# Interface mutations in a nanobody designed against a fungal BTB domain protein

The nanobody covers a mostly loop-built surface of a BTB domain-containing protein from Agaricus bisporus var. burnettii, where aspartates and lysines lie among exposed hydrophobic side chains. All structures and effects described here are predicted, and none is measured.

Target sequence: MQATTESFTSVPEDLIIRGADIVFMTDDGSKFHVHAYFFTRESVYWQQKLTGHNKPHHPLSKRYTPNDPYIIQDVDSRDLRKFLRVFYNTRYGDYSFFSKFDWIDILSIAHKWEFPQVKALSKRYLGTMGYGVVERTCGVHCTRIVDDEMIDRSYPNQVYLISCGHEI

Starting nanobody sequence: QVKLQESGGGLVQPGESLTLSCAVSVRLKSLIKTGWYRQAPGKQREMVASILGKVFLYYLDSVKGRFTVSRDNTKNTVKLQMNSLKPEDTAIYYCNAVKRSPADDDEYWGQGTQVTVSS

Modelled complex:
Amino acid sequence: MQATTESFTSVPEDLIIRGADIVFMTDDGSKFHVHAYFFTRESVYWQQKLTGHNKPHHPLSKRYTPNDPYIIQDVDSRDLRKFLRVFYNTRYGDYSFFSKFDWIDILSIAHKWEFPQVKALSKRYLGTMGYGVVERTCGVHCTRIVDDEMIDRSYPNQVYLISCGHEI
Amino acid sequence: QVKLQESGGGLVQPGESLTLSCAVSVRLKSLIKTGWYRQAPGKQREMVASILGKVFLYYLDSVKGRFTVSRDNTKNTVKLQMNSLKPEDTAIYYCNAVKRSPADDDEYWGQGTQVTVSS
């Protein structure tokens, strides 16, 4: 067993960690040095998780460190890396390197984590690729529906975002 | 809430070993972090050893190779095996756990157990 997974503690050229003040860690042990500002500014979900009620005792830079990171359990390291490129892309305004599948993954994360501007960006790019986005609310349990597998070029496809009305 | 109760502290000679145990009132799998902190008189509390998430183990540099943190799912306890104890390991040792909730993560502490290594 390895005490740490070091594959994501190295900075890929497309990720900028200078001035990063928190560390996320996914279940595979991958660590991501990020700027909390992107999360707390853009997402009410993350604002609550990182700076919410009853967490005034420590600055973020002391709370989520490389040796005591915030553990992310609902997004794997591959998808988190994709999502982070939305914020850390140095080719300003140019996301042509994302495929339709990348945008679907990013949209799913942005929906779950309540990033309305990333959702809007994802929907815009999927729209240029012929995909519509439909938001649905499930009742008792949530299923994610992805319509891109039904596309063969003949008809517009739909990507469904599912919001769970109830927690389990 | 989560209750944590430490045991296994005591007075030992340098070079000896102790095993600390922390009884946990909830299933260990429901916790995203479990581990041990210590605080010596006049010093700040410091993380000694922790299990974070599924795979990451943290050890304070000064205890690496001597201490081992583990979970015993059968007894629902978190253990700290402390070998080759030194006088500088003398401290109150606290069990710590974090439980994820929808709004916030909740942090829990035991009352502490004294470990004294004679000089």

Numbering runs sequentially along each chain, without an antibody scheme. Each variant is built on the parent sequence, the best design up to that point.

## G53Y/V55F

By the model's reckoning, G53Y/V55F is a far weaker binder than the parent sequence. In CDR2, the new tyrosine rests against target D27, I71 and Q73, but the phenylalanine gives up valine's contact with target D28. The binder shifts, and its K54 loses a salt bridge to target D27, suggesting that the added bulk displaces the loop.

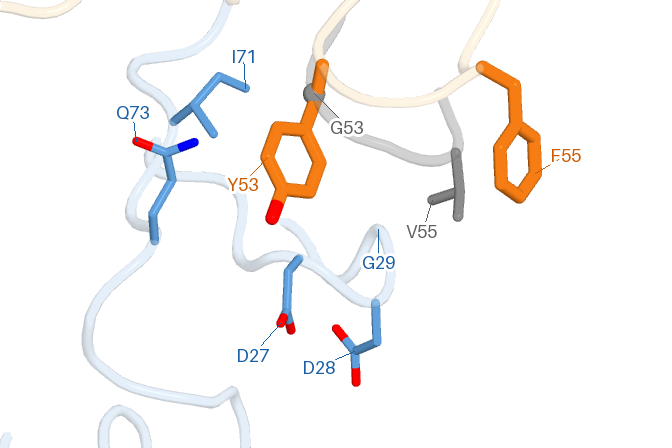
G53Y/V55F near target D27, D28, I71 and Q73, with old side chains gray, new ones orange and target residues blue. Throughout, dashed lines are the polar contacts of just the one model drawn; the discussion ignores those that don't recur across predictions.

## F56L/P102T

Against the parent sequence, F56L/P102T loses heavily on predicted affinity. In the parent, CDR2 F56 lies against target M25, K31 and N67, while the backbone of CDR3 P102 hydrogen-bonds to target K49. The variant cannot be placed reliably, perhaps for want of the aromatic ring or proline's rigidity.

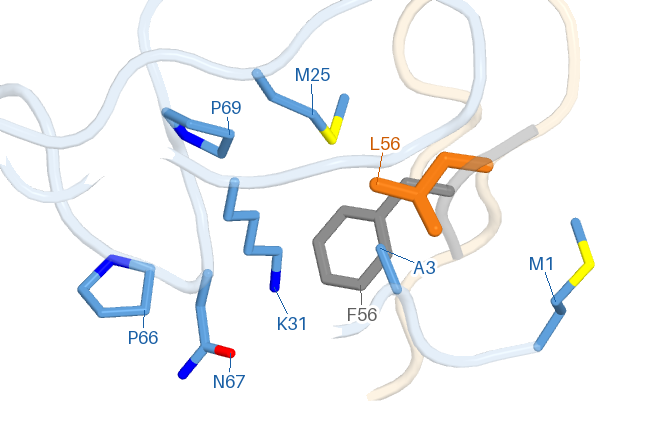
F56L beside target M25, K31 and N67.

## L52Y

If L52Y were made, binding would probably be severely compromised. This CDR2 leucine sits against target D68 and I71, and tyrosine leaves the binding mode uncertain. The larger ring may not fit there.

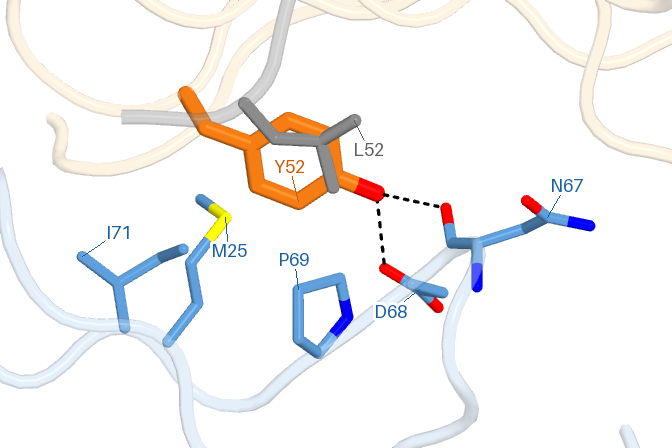
L52Y beside target D68 and I71.

## D104E

The model rates D104E about as good a binder as the parent sequence, which is retained. The CDR3 aspartate forms a salt bridge with target K55, whereas the longer glutamate meets target G52 and H53, hydrogen-bonding to the latter's backbone. The exchange appears roughly even.

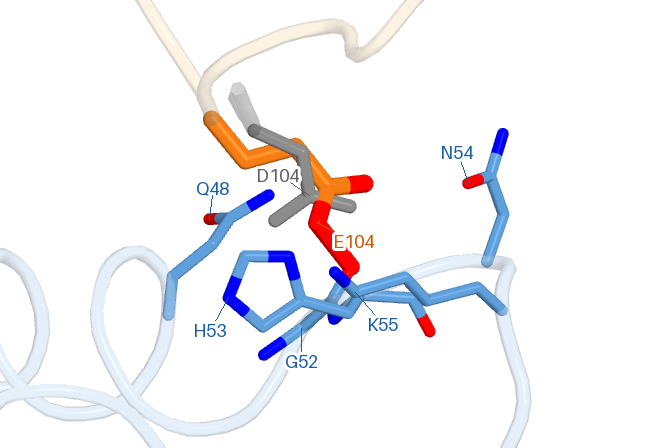
D104E near target G52, H53 and K55.

## I32T/D105Q

In predicted affinity, I32T/D105Q falls far behind the parent sequence. CDR1 I32 only grazes target I71 and Q73, as CDR3 D105 does target Y70, yet the variant has no dependable placement. These slight contacts do not explain the loss.

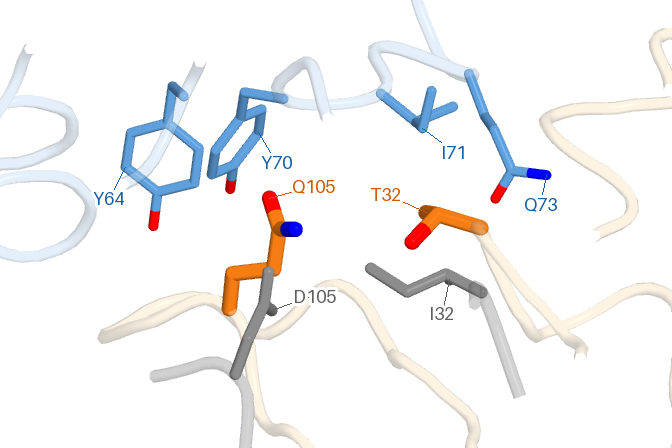
I32T/D105Q with target Y70, I71 and Q73.

## Y58K

Making Y58K would probably weaken binding. The CDR2 tyrosine leans on target N67, whereas lysine hydrogen-bonds to that residue's backbone. The binder moves, and its P102 loses the hydrogen bond to target K49. A flexible chain seems a poor substitute for the ring's flat face.

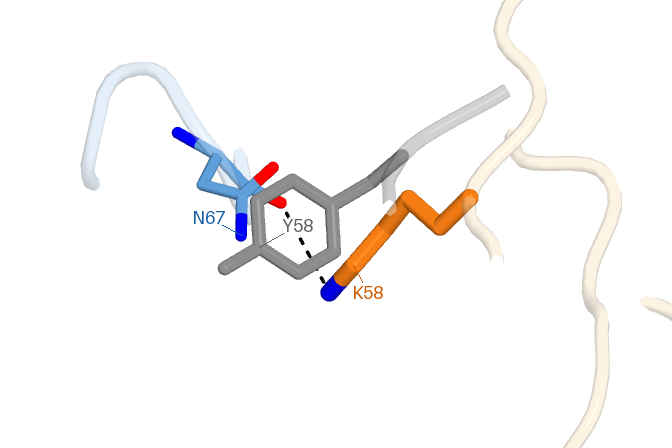
Y58K beside target N67.

## I32S/D105L

As modelled, I32S/D105L binds far more weakly than the parent sequence. The original side chains only brush target Y70, I71 and Q73, but the variant adopts no convincing orientation. Lost hydrophobic bulk in CDR1 or lost charge in CDR3 could be responsible.

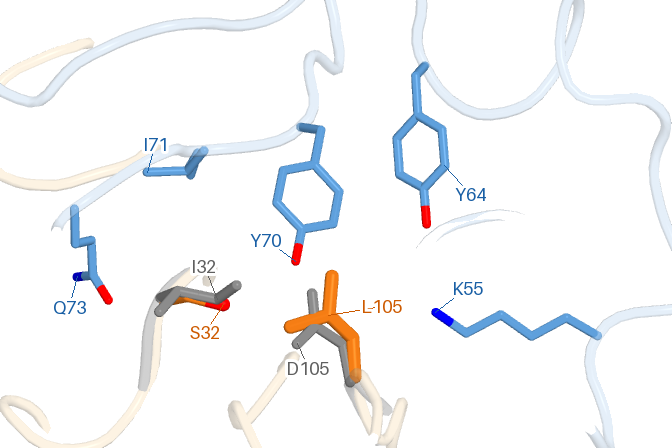
I32S/D105L, superimposed on the parent's pose, with target Y70, I71 and Q73.

## F56Y/R100Q

F56Y/R100Q roughly ties with the parent sequence on predicted affinity and is not carried forward. Tyrosine stays against target M25 and K31 and adds a hydrogen bond to the lysine. In CDR3, glutamine reproduces arginine's contact with target Y70 and its hydrogen bond to the target I71 backbone. Preserving these interactions plausibly accounts for the tie.

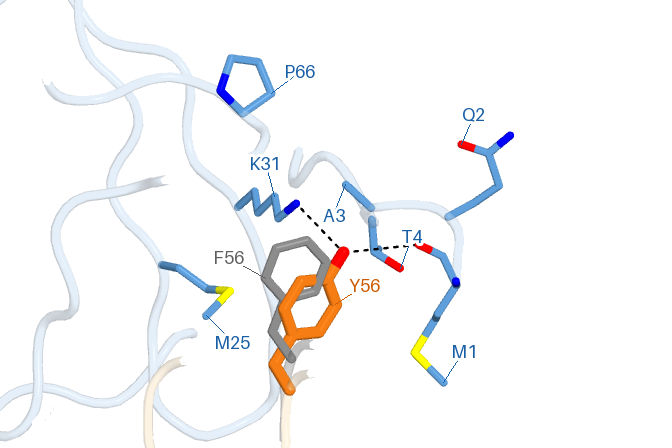
F56Y beside target M25 and K31.

## D105R

With D105R, binding would probably be badly impaired. The aspartate makes only glancing contact with target Y70, yet arginine leaves the complex poorly defined. Charge reversal may be unfavorable near basic target residues such as K49 and R63.

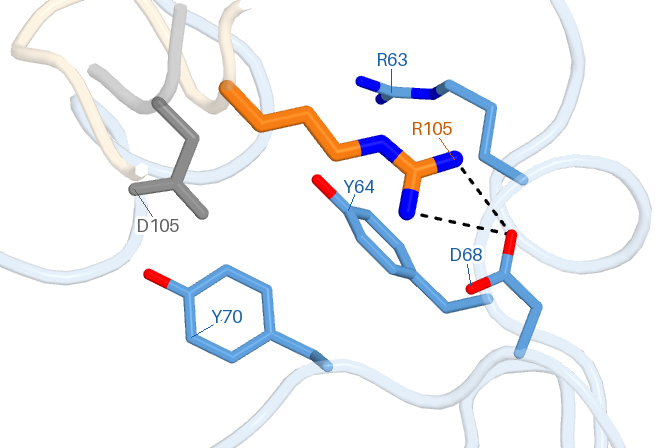
D105R near target R63, Y64, D68 and Y70.

## L52H/G53L

The model makes L52H/G53L a much weaker binder than the parent sequence. Both original residues border target I71, and no trustworthy arrangement emerges once they are replaced. Histidine brings polarity to a hydrophobic contact, while leucine in place of glycine may crowd CDR2 or restrict its backbone.

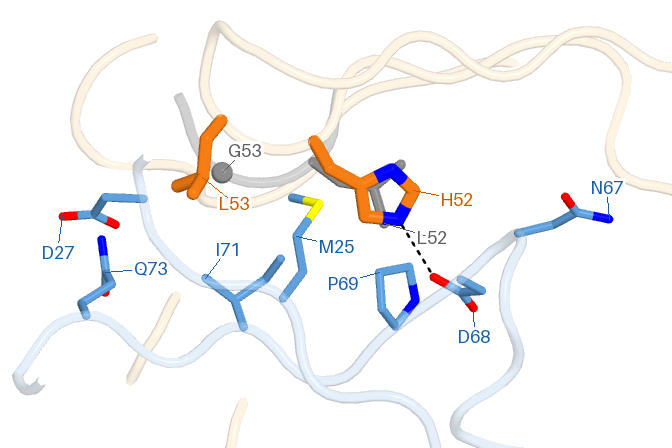
L52H/G53L with target D27, D68 and I71.

## K54R/R100N

Against the parent sequence, K54R/R100N loses on computed affinity. Arginine keeps the CDR2 salt bridge to target D27. Asparagine, however, leaves target Y70 and the I71 backbone to hydrogen-bond with target K49, and the binder shifts. It may be too short to serve as glutamine does, although neither mutation is tested alone.

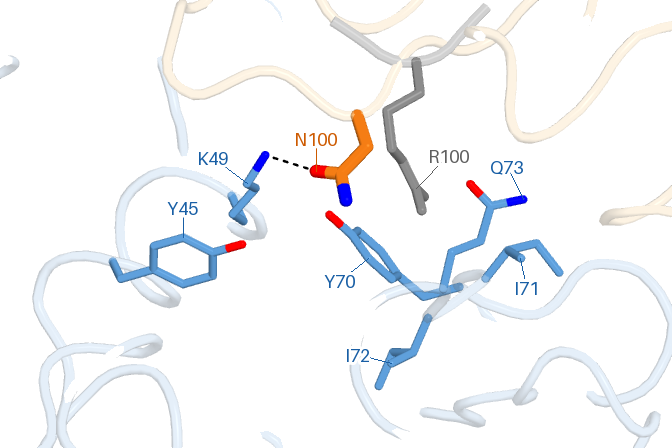
R100N near target K49, Y70 and I71.

## F56K/Y58H

If F56K/Y58H were made, binding would probably suffer greatly. The parent's CDR2 rings cover target M25, K31 and N67, and the variant finds no well-defined position. Lysine removes aromatic surface and could also repel target K31.

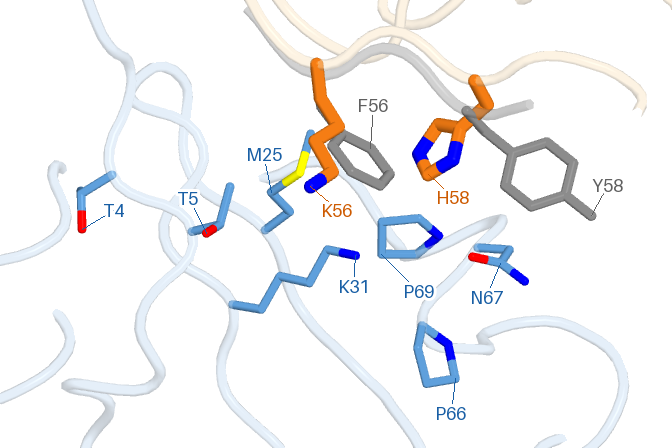
F56K/Y58H beside target M25, K31 and N67.

## V55N/D104E

By the model's reckoning, V55N/D104E is a stronger binder, and it becomes the parent sequence. Binder residue 55 moves from target D28 to M1. Residue 104 trades its salt bridge with target K55 for one with R63 and hydrogen-bonds to the target N54 backbone.

The binder also repositions, bringing its F56 onto target M1, Q2 and D28 and away from K31, while binder K54 loses its salt bridge to target D27. Since D104E alone is about neutral, the gain presumably comes from V55N or from the combination.

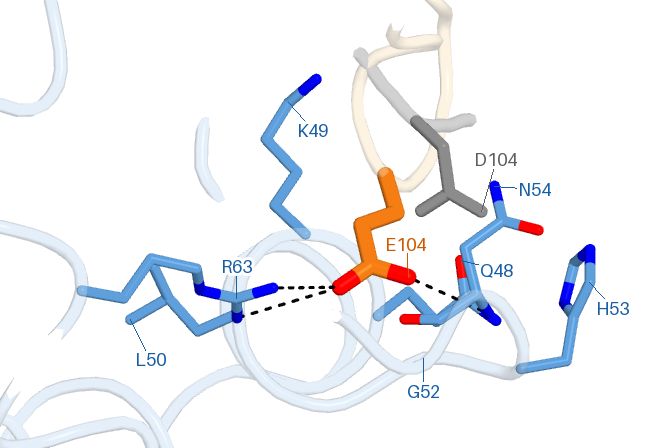
D104E with target H53, N54 and R63.

## L57Y/R100L

L57Y/R100L trails the new parent sequence on predicted affinity. CDR2 residue 57 scarcely reaches target M1 in either form. Leucine at binder position 100 removes a positive charge near target K49, but forfeits the contact with target Y70 and the hydrogen bond to I71. Backbone hydrogen bonds from binder P102 and A103 to target K49 also disappear. These losses likely outweigh the gains, which include a salt bridge from binder D105 to target K49.

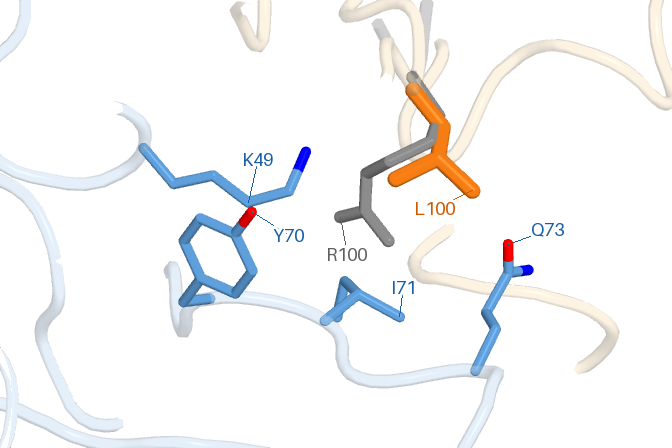
R100L near target K49, Y70, I71 and Q73.

## K33N

Introducing K33N would probably compromise binding. The CDR1 lysine forms a salt bridge with target D68, whereas the short, neutral asparagine merely skims target I71 and Q73. The binder shifts and its framework R45 pairs with target D68 instead, apparently without making up the loss.

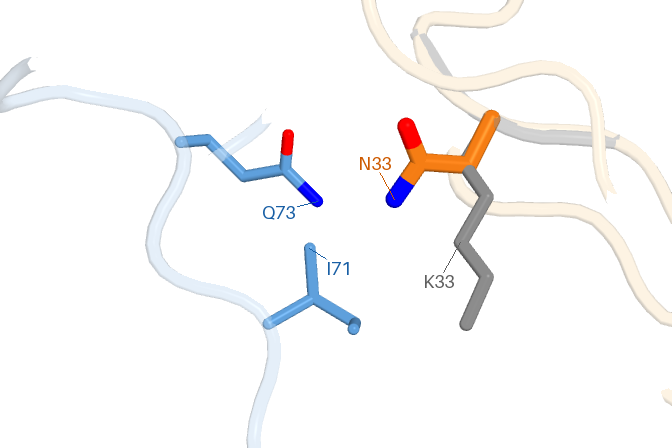
K33N with target I71 and Q73, the old binder superimposed on the new pose.

## F56Q/Y58D

The model judges F56Q/Y58D a far weaker binder than the parent sequence. Binder F56 now nestles among target M1, Q2, A3, M25, D28 and G29, with binder Y58 against target N67. The polar replacements yield no reliable complex, consistent with a need for aromatic surface in CDR2.

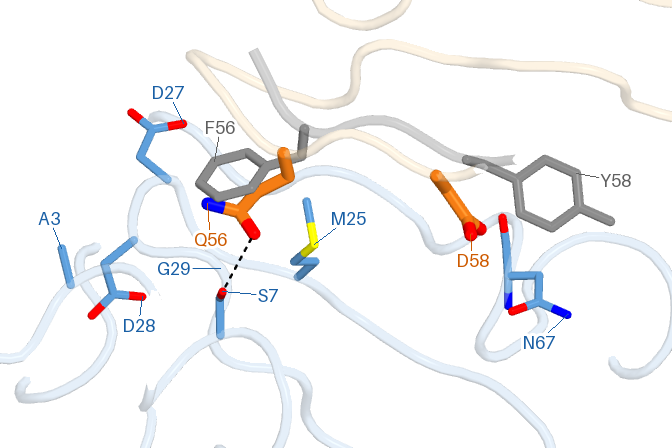
F56Q/Y58D near target M25, D28, G29 and N67.

## E104M

E104M wins on predicted affinity against the parent sequence and is kept. Glutamate's hydrogen bond to target N54 and salt bridge to target R63 give way to methionine lying against target G52 and S61. A flexible, nonpolar chain may cover this loop surface without the cost of stripping water from a carboxylate.

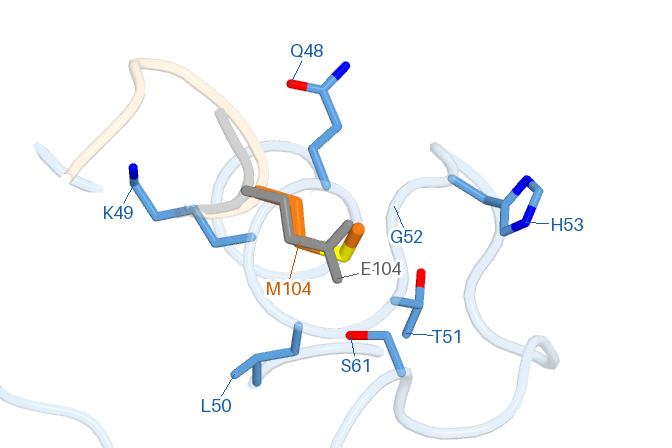
E104M beside target G52 and S61.

## The resulting design

The best design overall carries V55N/D104M relative to the start and is predicted to bind far more strongly, with a confidently modelled interface.

Final nanobody sequence: QVKLQESGGGLVQPGESLTLSCAVSVRLKSLIKTGWYRQAPGKQREMVASILGKNFLYYLDSVKGRFTVSRDNTKNTVKLQMNSLKPEDTAIYYCNAVKRSPAMDDEYWGQGTQVTVSS

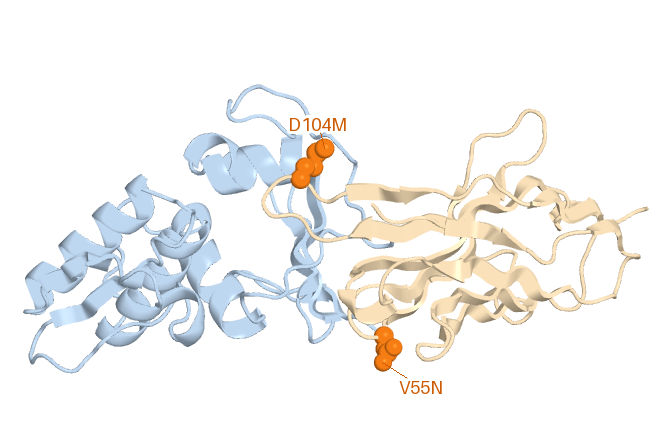
The whole final complex, with the target pale blue, the binder pale orange and the V55N/D104M side chains as orange spheres.

## What the target wants from a binder

The predictions favor aromatic rings in CDR2, at binder position 56 against target M25 and the N-terminus, and at position 58 against target N67. They also favor a lysine at binder position 33 to pair with target D68. Asparagine at binder position 55 accompanies a better pose, though it is never tested alone.

In CDR3, position 100 appears to need a long polar side chain, arginine or possibly glutamine, that lies along target Y70 and reaches the I71 backbone. The backbone of binder residues 101 to 103 holds target K49. Binder position 104 needs no charge, and methionine against target G52 and S61 is preferred to glutamate.

The predictions disfavor tyrosine at binder position 52 and arginine at 105. On the less direct evidence of paired mutations, they also argue against enlarging binder G53 or making binder I32 small and polar. Slight contact with this target does not mean that a position is free to change.